A proline sits near the middle of this site on a DUF1330 domain-containing protein from Actinomycetes, just past a short link between helices. The binder is an antibody Fv.

Target: MAARDDSQNDHLLCCLLWAREGRLQDLHDYEDAVLAFLPDHGAEVSLRVFGDGTETDPVEVQLLRFPDPRAVEVFVADPRRGALSGERERAVARTVTFPVTVPAARGAGVAGS

Starting design: VH: QVQLQESGPGLVKPSETLSLTCTVSGFSVSDYLWHWVRQAPGKGLEWLGVIQYELITLYNTPFTSRLTISVDTSKNQFSLKLSSVTAADTAVYYCARQYDGAFDHWGQGTLVTVSS VL: EIVLTQSPDFQSVTPKEKVTITCRASQSVSKYLHWYQQKPDQSPKLLIKHASKLESGIPSRFSGSGSGTDFTLTINSLEAEDAATYYCQQASGYPLTFGQGTKLEIK

A model of the two together, with the target as the first chain:
Amino acid sequence: MAARDDSQNDHLLCCLLWAREGRLQDLHDYEDAVLAFLPDHGAEVSLRVFGDGTETDPVEVQLLRFPDPRAVEVFVADPRRGALSGERERAVARTVTFPVTVPAARGAGVAGS
Amino acid sequence: QVQLQESGPGLVKPSETLSLTCTVSGFSVSDYLWHWVRQAPGKGLEWLGVIQYELITLYNTPFTSRLTISVDTSKNQFSLKLSSVTAADTAVYYCARQYDGAFDHWGQGTLVTVSS
Amino acid sequence: EIVLTQSPDFQSVTPKEKVTITCRASQSVSKYLHWYQQKPDQSPKLLIKHASKLESGIPSRFSGSGSGTDFTLTINSLEAEDAATYYCQQASGYPLTFGQGTKLEIK
């Protein structure tokens, strides 16, 4: 079976999250619940990393892979996310989300090239 | 205090476009998710679609070719247009706000009759 | 599309009785099921969200239970003003869908 082309032509979102004071774990718990909806949209977590959390630094950074731009829209509007609004208001101070791309292989200064 | 009010013509001829507006007071139409739901006489509730300002609009599958939902932030309104109507589109049309996952506020509803 | 089937379609009830209405989903909706009451010539009114959470301002005689595919709305001591049609609605995924409704009338 040939490699699936849709896995190599995905739409990536970068999401940065800041916790309210004292709510770092609550933020991660909230995101655990939200990210569990991704498979229903044909999507997945490509990378998820946690920070120590400062006023300026996010406590969580995510790269989310979607099969197409419509899947992003449907996930953002997923009706189940409304059920978590109380948890979100309690834990999340700030969210920044933006599309990103994986660059083509980039040349580095290779000796003799 | 949130209030939703549907407005538009109560009678539409077959093959024409049904056009309704929901006026929102108490909250900004730019916030929340806003829905249209209809109910044919003596029948149950049917979800038509949803809009979230500047993000997304989704429609129920049978309506994807005929239905448009839009927002006018200057008037704090969102609207529904349903083209190529038939008698089967005769219904009471409701606008609704989604909050905490459910429809917690509904307009009064407006009856639209499709008749030749 | 997730189909919700309510039972019964219609029930004639006596005041102060306990009334049970069921809603069965064609696939799991987890807890993302809501109940609405609609009186004649009125808009629907939210009663229960997330299967069991009573909406603010709704009398405590109303309660909801269930998860997955099987859900129940209970009216513990029916009052005359509870004569209405009741709808379940899933919010697990698009398109959002409603049950066909259960009409309660007072004997």

Every structure and outcome here is computed: a model's judgement of the interface, not an experiment, settles each comparison. H: and L: mark the binder's heavy and light chains, each numbered sequentially, and unprefixed residues belong to the target. The parent is the best design so far.

Initially, L:Tyr94 and L:Leu96 rest against that proline, Pro79, while H:Leu55 and H:Ile56 cover the preceding helix.

## Candidate 1

H:Glu54 has no stable contact, while L:Tyr94 lies against Ala77 and Pro79 and hydrogen-bonds to the Ala77 backbone. What happens with leucine in place of H:Glu54 and methionine in place of L:Tyr94?

Result: The pair is predicted to weaken binding. No reliable pose emerges; losing the hydrogen bond may matter in this parent, but neither swap is isolated.

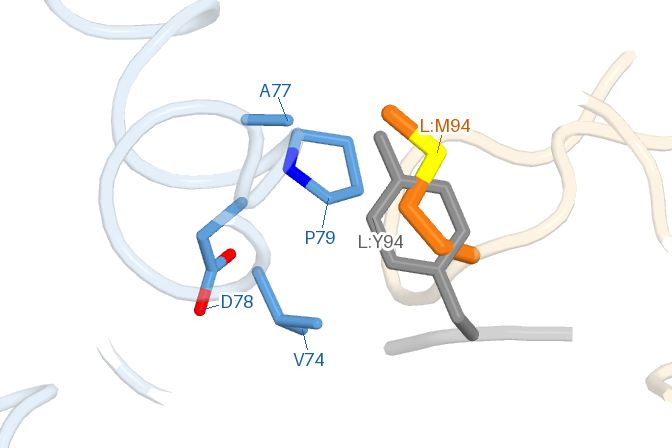
Methionine in place of L:Tyr94 near Ala77 and Pro79, with the old side chain gray, the new orange and target residues blue. Throughout, dashed lines are the polar contacts of just the one model drawn; the text counts only contacts that most of the models share.

## Candidate 2

H:Gln52 grazes Val76 and Ala77, and H:Thr57 grazes Arg70. How do valine in place of H:Gln52 and glutamate in place of H:Thr57 fare?

Result: This candidate is less likely to bind, by the model. Its placement is uncertain, so nothing shows the glutamate pairing with Arg70.

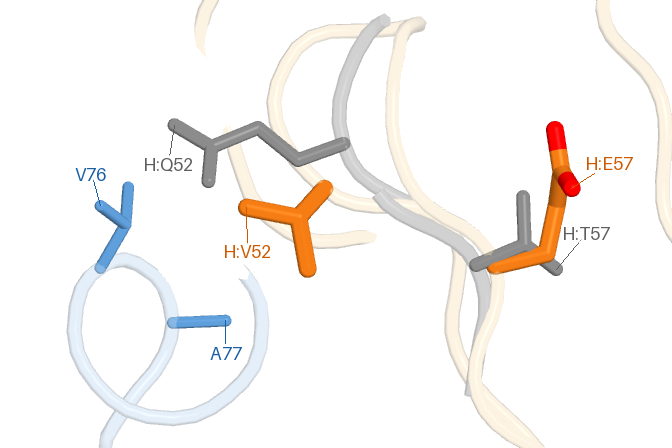
Valine in place of H:Gln52 and glutamate in place of H:Thr57, overlaid on the parent's pose with Val76 and Ala77.

## Candidate 3

H:Tyr99 just reaches Glu89, and H:Asp100 skims Gly82, Ala83 and Ser85. What follows from arginine in place of H:Tyr99 and isoleucine in place of H:Asp100?

Result: Weaker binding is predicted. Arginine could in principle pair with Glu89, but no dependable pose supports this or explains the loss.

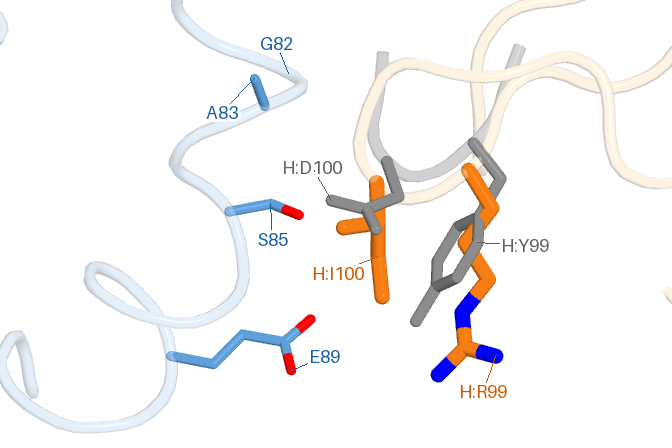
Arginine in place of H:Tyr99 and isoleucine in place of H:Asp100, with Gly82, Ala83, Ser85 and Glu89.

## Candidate 4

H:Leu58 brushes Arg70 and Val74, and the L:Ser92 backbone hydrogen-bonds to Arg80. What about glutamate in place of H:Leu58 and glutamine in place of L:Ser92?

Result: The candidate is predicted to bind more weakly. Without a trustworthy pose, the cause stays open.

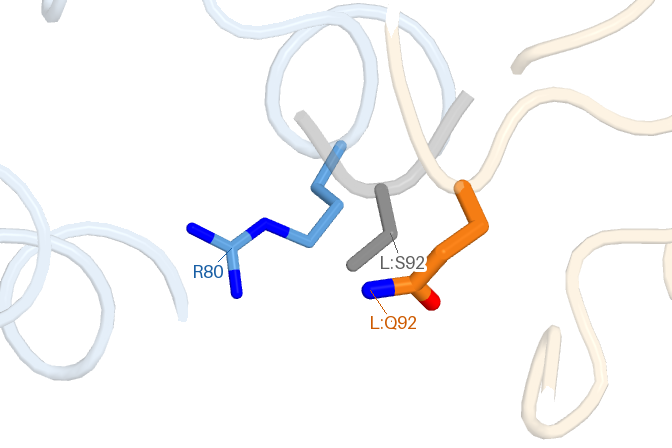
Glutamine in place of L:Ser92, with Arg80.

## Candidate 5

H:Asp100 lies loosely by Gly82, Ala83 and Ser85, while L:Tyr94 holds Ala77 and Pro79. What do threonine in place of H:Asp100 and valine in place of L:Tyr94 do?

Result: They are predicted to weaken binding, and the starting design remains the parent. Valine may be too short to cover Pro79, though the pose is too uncertain to tell.

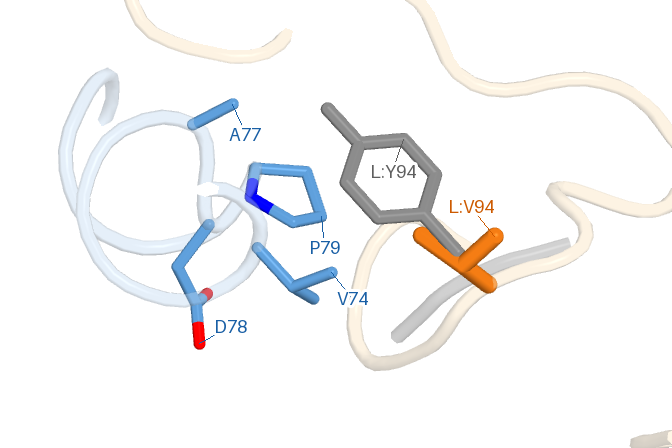
Valine in place of L:Tyr94, overlaid on the parent's pose with Ala77 and Pro79.

## Candidate 6

H:Leu33 only brushes Ala77, as H:Gln52 does Val76 and Ala77. What comes of aspartate in place of H:Leu33 and asparagine in place of H:Gln52?

Result: This candidate is predicted to bind far more tightly and becomes the parent. H:Asn52 hydrogen-bonds to the Val76 backbone and touches Ala77, while H:Asp33 has no lasting contact. H:Tyr53 now meets Arg88, and H:Glu54 and H:Ile56 meet Val76. The shorter amide plausibly lets its loop settle closer, although either swap may contribute.

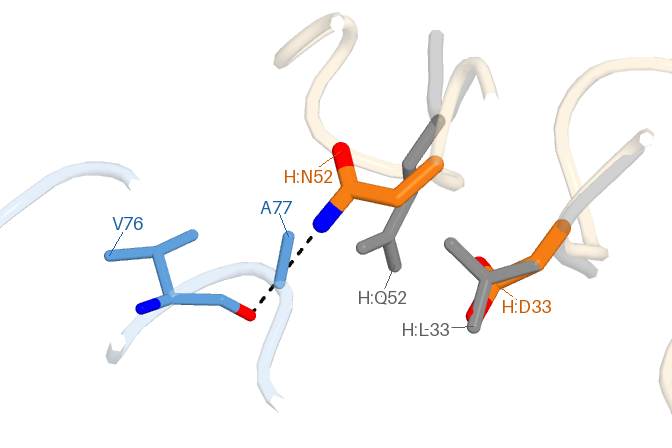
Aspartate in place of H:Leu33 and asparagine in place of H:Gln52 near Val76 and Ala77, with the earlier binder overlaid on the candidate's pose.

## Candidate 7

H:Asn52 hydrogen-bonds to the Val76 backbone, and L:Tyr94 to the Ala77 backbone while covering Pro79. How does binding respond to glutamine in place of H:Asn52 and asparagine in place of L:Tyr94?

Result: It is predicted to weaken sharply, with no reliable pose. This fits a need for asparagine's exact reach at H:52, but the lost ring at L:94 could also be responsible.

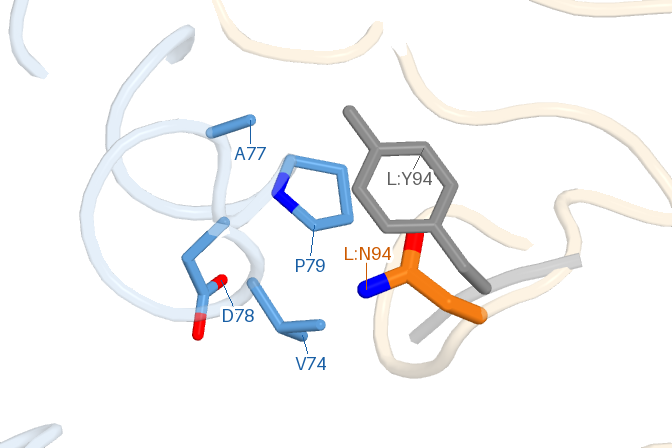
Asparagine in place of L:Tyr94, overlaid on the parent's pose with Ala77 and Pro79.

## Candidate 8

H:Gln98 hardly reaches Pro79, which L:Tyr94 contacts along with Ala77. What happens with leucine in place of H:Gln98 and methionine in place of L:Tyr94?

Result: The swaps are predicted to strengthen binding, and both carry forward. H:Leu98 rests on Gly82, and L:Met94 keeps the Pro79 contact without tyrosine's hydrogen bond. H:Asn52 and H:Ile56 leave Ala77, while H:Asp31, H:Tyr32 and H:Tyr99 gain Arg88, Glu89 and Gly86, respectively. The same methionine appears in candidate 1, so the benefit may come from the leucine or depend on the changed parent.

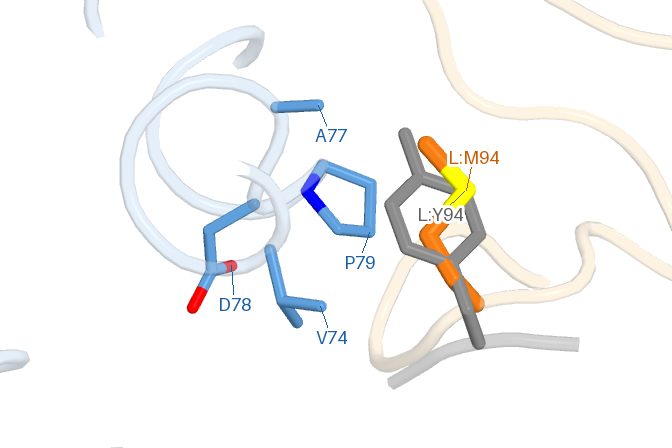
Methionine in place of L:Tyr94, with Val74, Ala77, Asp78 and Pro79.

## Candidate 9

H:Leu58 sits against Ala77, and L:Leu96 against Pro79. How do arginine in place of H:Leu58 and phenylalanine in place of L:Leu96 fare?

Result: By the model, this candidate is far less likely to bind. H:Arg58 hydrogen-bonds to the Glu73 backbone and salt bridges form elsewhere with Arg20 and Arg81, but L:Phe96 loses Pro79, H:Tyr99 its packing against Glu89, and L:Tyr32 its contact with Ala83. The new polar contacts apparently cannot repay the lost fit.

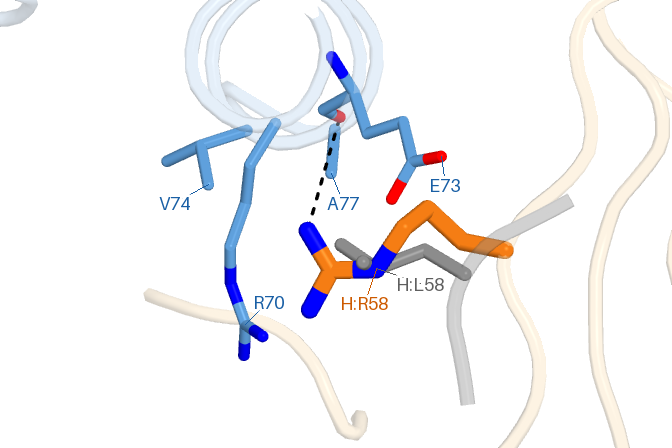
Arginine in place of H:Leu58, with Arg70, Glu73, Val74 and Ala77.

## Candidate 10

H:Tyr53 leans on Arg88, while H:Tyr99 lies along Ser85, Gly86 and Glu89, hydrogen-bonding to the last. What does phenylalanine in place of each tyrosine do?

Result: Predicted binding is about unchanged, and the parent stays. Both rings keep their packing, so the lost hydrogen bond to Glu89 seems dispensable.

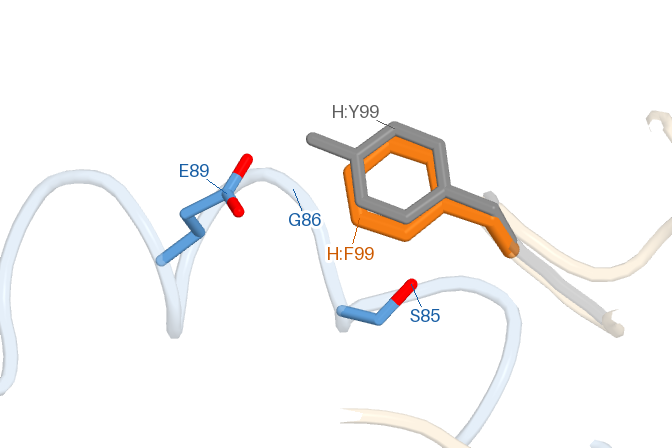
Phenylalanine in place of H:Tyr99, with Ser85, Gly86 and Glu89.

## Candidate 11

H:Asp100 hydrogen-bonds with Gly82, Ser85 and Gly86 but sits near Glu87, also negative. L:Ser92 now only skims Asp78, Pro79 and Arg80. What about histidine in place of H:Asp100 and tyrosine in place of L:Ser92?

Result: The model finds binding about as likely, so neither swap is kept. H:His100 retains the backbone bonds to Gly82 and Ser85, and L:Tyr92 meets Arg80. Relief from repulsion may be offset by lost contacts with Gly86.

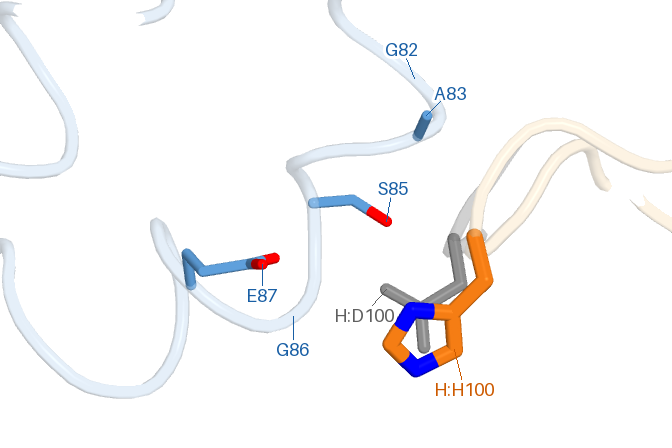
Histidine in place of H:Asp100, with Gly82, Ser85, Gly86 and Glu87.

## Candidate 12

H:Glu54 hydrogen-bonds to Thr97, and H:Asp100 still holds Gly82, Ser85 and Gly86 beside Glu87. What follows from leucine in place of H:Glu54 and tryptophan in place of H:Asp100?

Result: Much tighter binding is predicted, making this the parent. H:Leu54 nestles against Val76 and Thr95, while H:Trp100 covers Gly86 and Glu87 and keeps the backbone bond to Ser85. Leucine suits those methyl-bearing neighbours, and glycine leaves room for a broad ring. Candidate 11 suggests that removing the charge at H:100 is not enough, so added packing probably matters, though neither swap is tested alone.

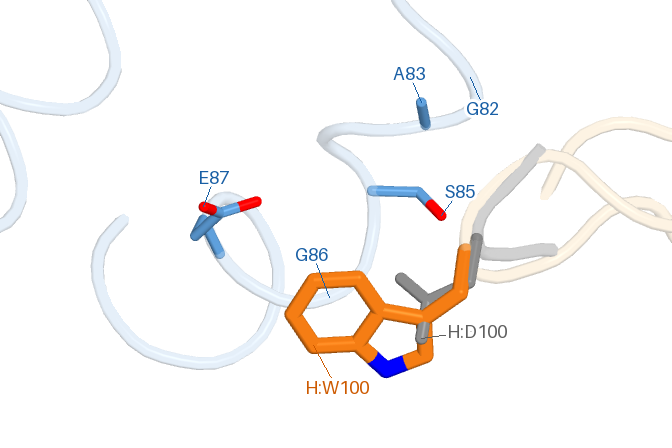
Tryptophan in place of H:Asp100, with Gly82, Ser85, Gly86 and Glu87.

## Candidate 13

H:Ile56 contacts Glu73 and Val76, and H:Gly101 hydrogen-bonds backbone to backbone with Gly82. What comes of phenylalanine in place of H:Ile56 and tyrosine in place of H:Gly101?

Result: The pair is predicted to weaken binding greatly, leaving the pose unresolved. Closely approaching backbones probably leave no room for tyrosine, though the phenylalanine may also crowd its helix.

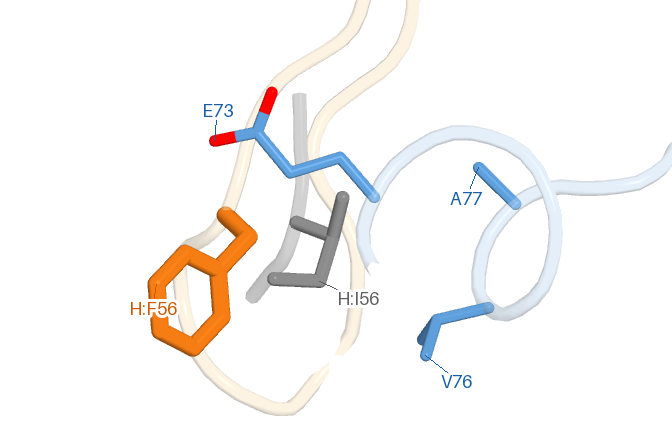
Phenylalanine in place of H:Ile56, overlaid on the parent's pose with Glu73, Val76 and Ala77.

## Candidate 14

H:Leu54 spans Val76 and Thr95, and L:Tyr32 rests on Arg80 and Ala83. What do tyrosine in place of H:Leu54 and threonine in place of L:Tyr32 do?

Result: This candidate is predicted to bind far more weakly. H:Tyr54 keeps only Val76, L:Thr32 makes no persistent contact, and H:Tyr53 loses a hydrogen bond to Arg81. Threonine is probably too short, and the ring may fit less well than leucine.

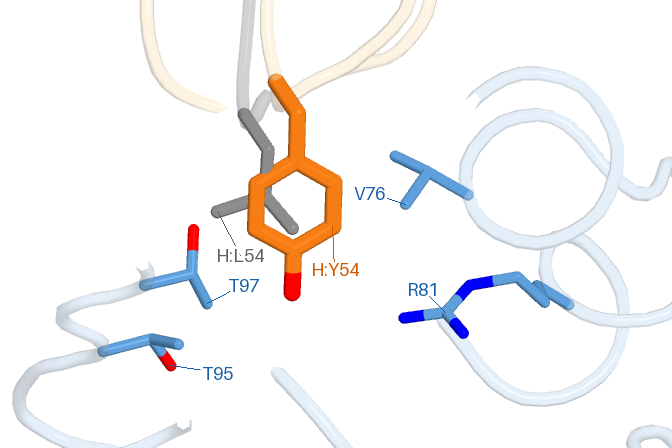
Tyrosine in place of H:Leu54, with Val76, Arg81, Thr95 and Thr97.

## Candidate 15

H:Leu54 touches Val76 and Thr95, while L:Ala91 grazes Pro79 and Arg80. How do glutamine in place of H:Leu54 and tryptophan in place of L:Ala91 fare?

Result: Binding is much less likely, by the model, and no dependable pose emerges. Polarity beside Val76 or bulk beside Pro79 could each be the cause.

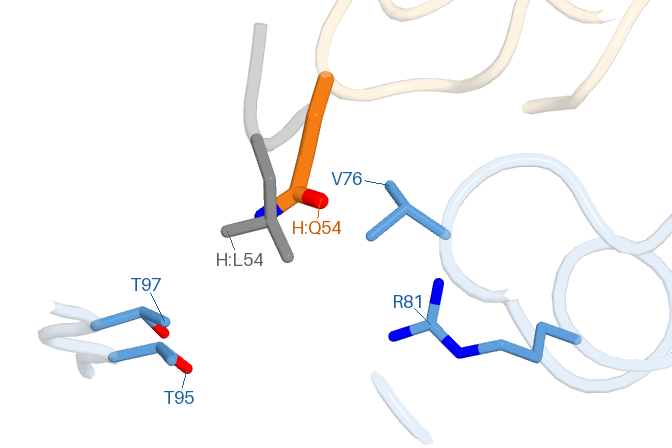
Glutamine in place of H:Leu54, with Val76, Arg81, Thr95 and Thr97.

## Candidate 16

H:Tyr53 engages Arg81 and Arg88, and H:Tyr99 covers Ser85, Gly86 and Glu89. What happens with valine in place of H:Tyr53 and isoleucine in place of H:Tyr99?

Result: Far weaker binding is predicted, and the parent stays. The pose is uncertain, but since phenylalanines are tolerated here, at least one position probably needs an aromatic ring.

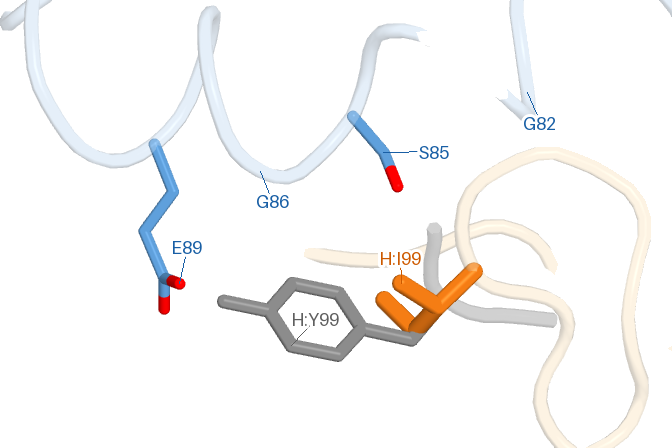
Isoleucine in place of H:Tyr99, overlaid on the parent's pose with Ser85, Gly86 and Glu89.

## What the target wants

Candidate 12 is the best overall, predicted to bind far more tightly than the start. It carries H:Asp33, H:Asn52, H:Leu54, H:Leu98, H:Trp100 and L:Met94.

Final design: VH: QVQLQESGPGLVKPSETLSLTCTVSGFSVSDYDWHWVRQAPGKGLEWLGVINYLLITLYNTPFTSRLTISVDTSKNQFSLKLSSVTAADTAVYYCARLYWGAFDHWGQGTLVTVSS VL: EIVLTQSPDFQSVTPKEKVTITCRASQSVSKYLHWYQQKPDQSPKLLIKHASKLESGIPSRFSGSGSGTDFTLTINSLEAEDAATYYCQQASGMPLTFGQGTKLEIK

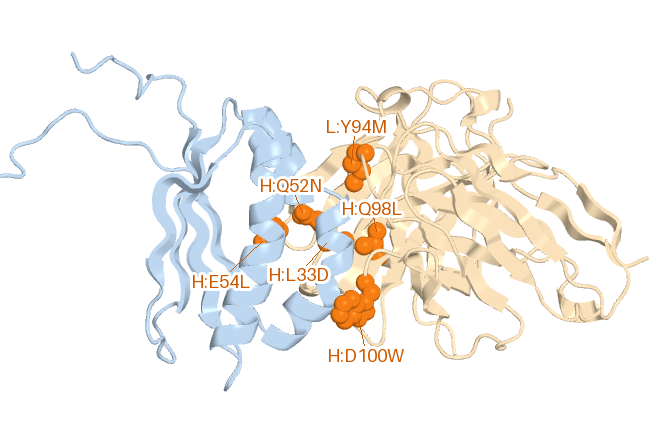
The whole final complex, with the target pale blue, the binder pale orange and side chains that differ from the start as orange spheres.

Because the swaps come in pairs, preferences at single positions are inferences. Along the helix from Arg80 to Glu89, the predictions favor aromatic rings at H:53, H:99, H:100 and L:32, with the hydroxyls at H:53 and H:99 apparently optional. At Gly82 they favor leucine at H:98 and glycine at H:101.

Around Val76 and Ala77, they favor a short amide at H:52 to bond with the target's backbone, and aliphatic side chains at H:54, H:56 and H:58. Pro79 is best covered by the nonpolar L:Met94 and L:Leu96.

The predictions argue against adding bulk at H:56, H:101, L:91 or L:96, shrinking the contact rings to branched side chains, and giving up snug packing for extra charged contacts.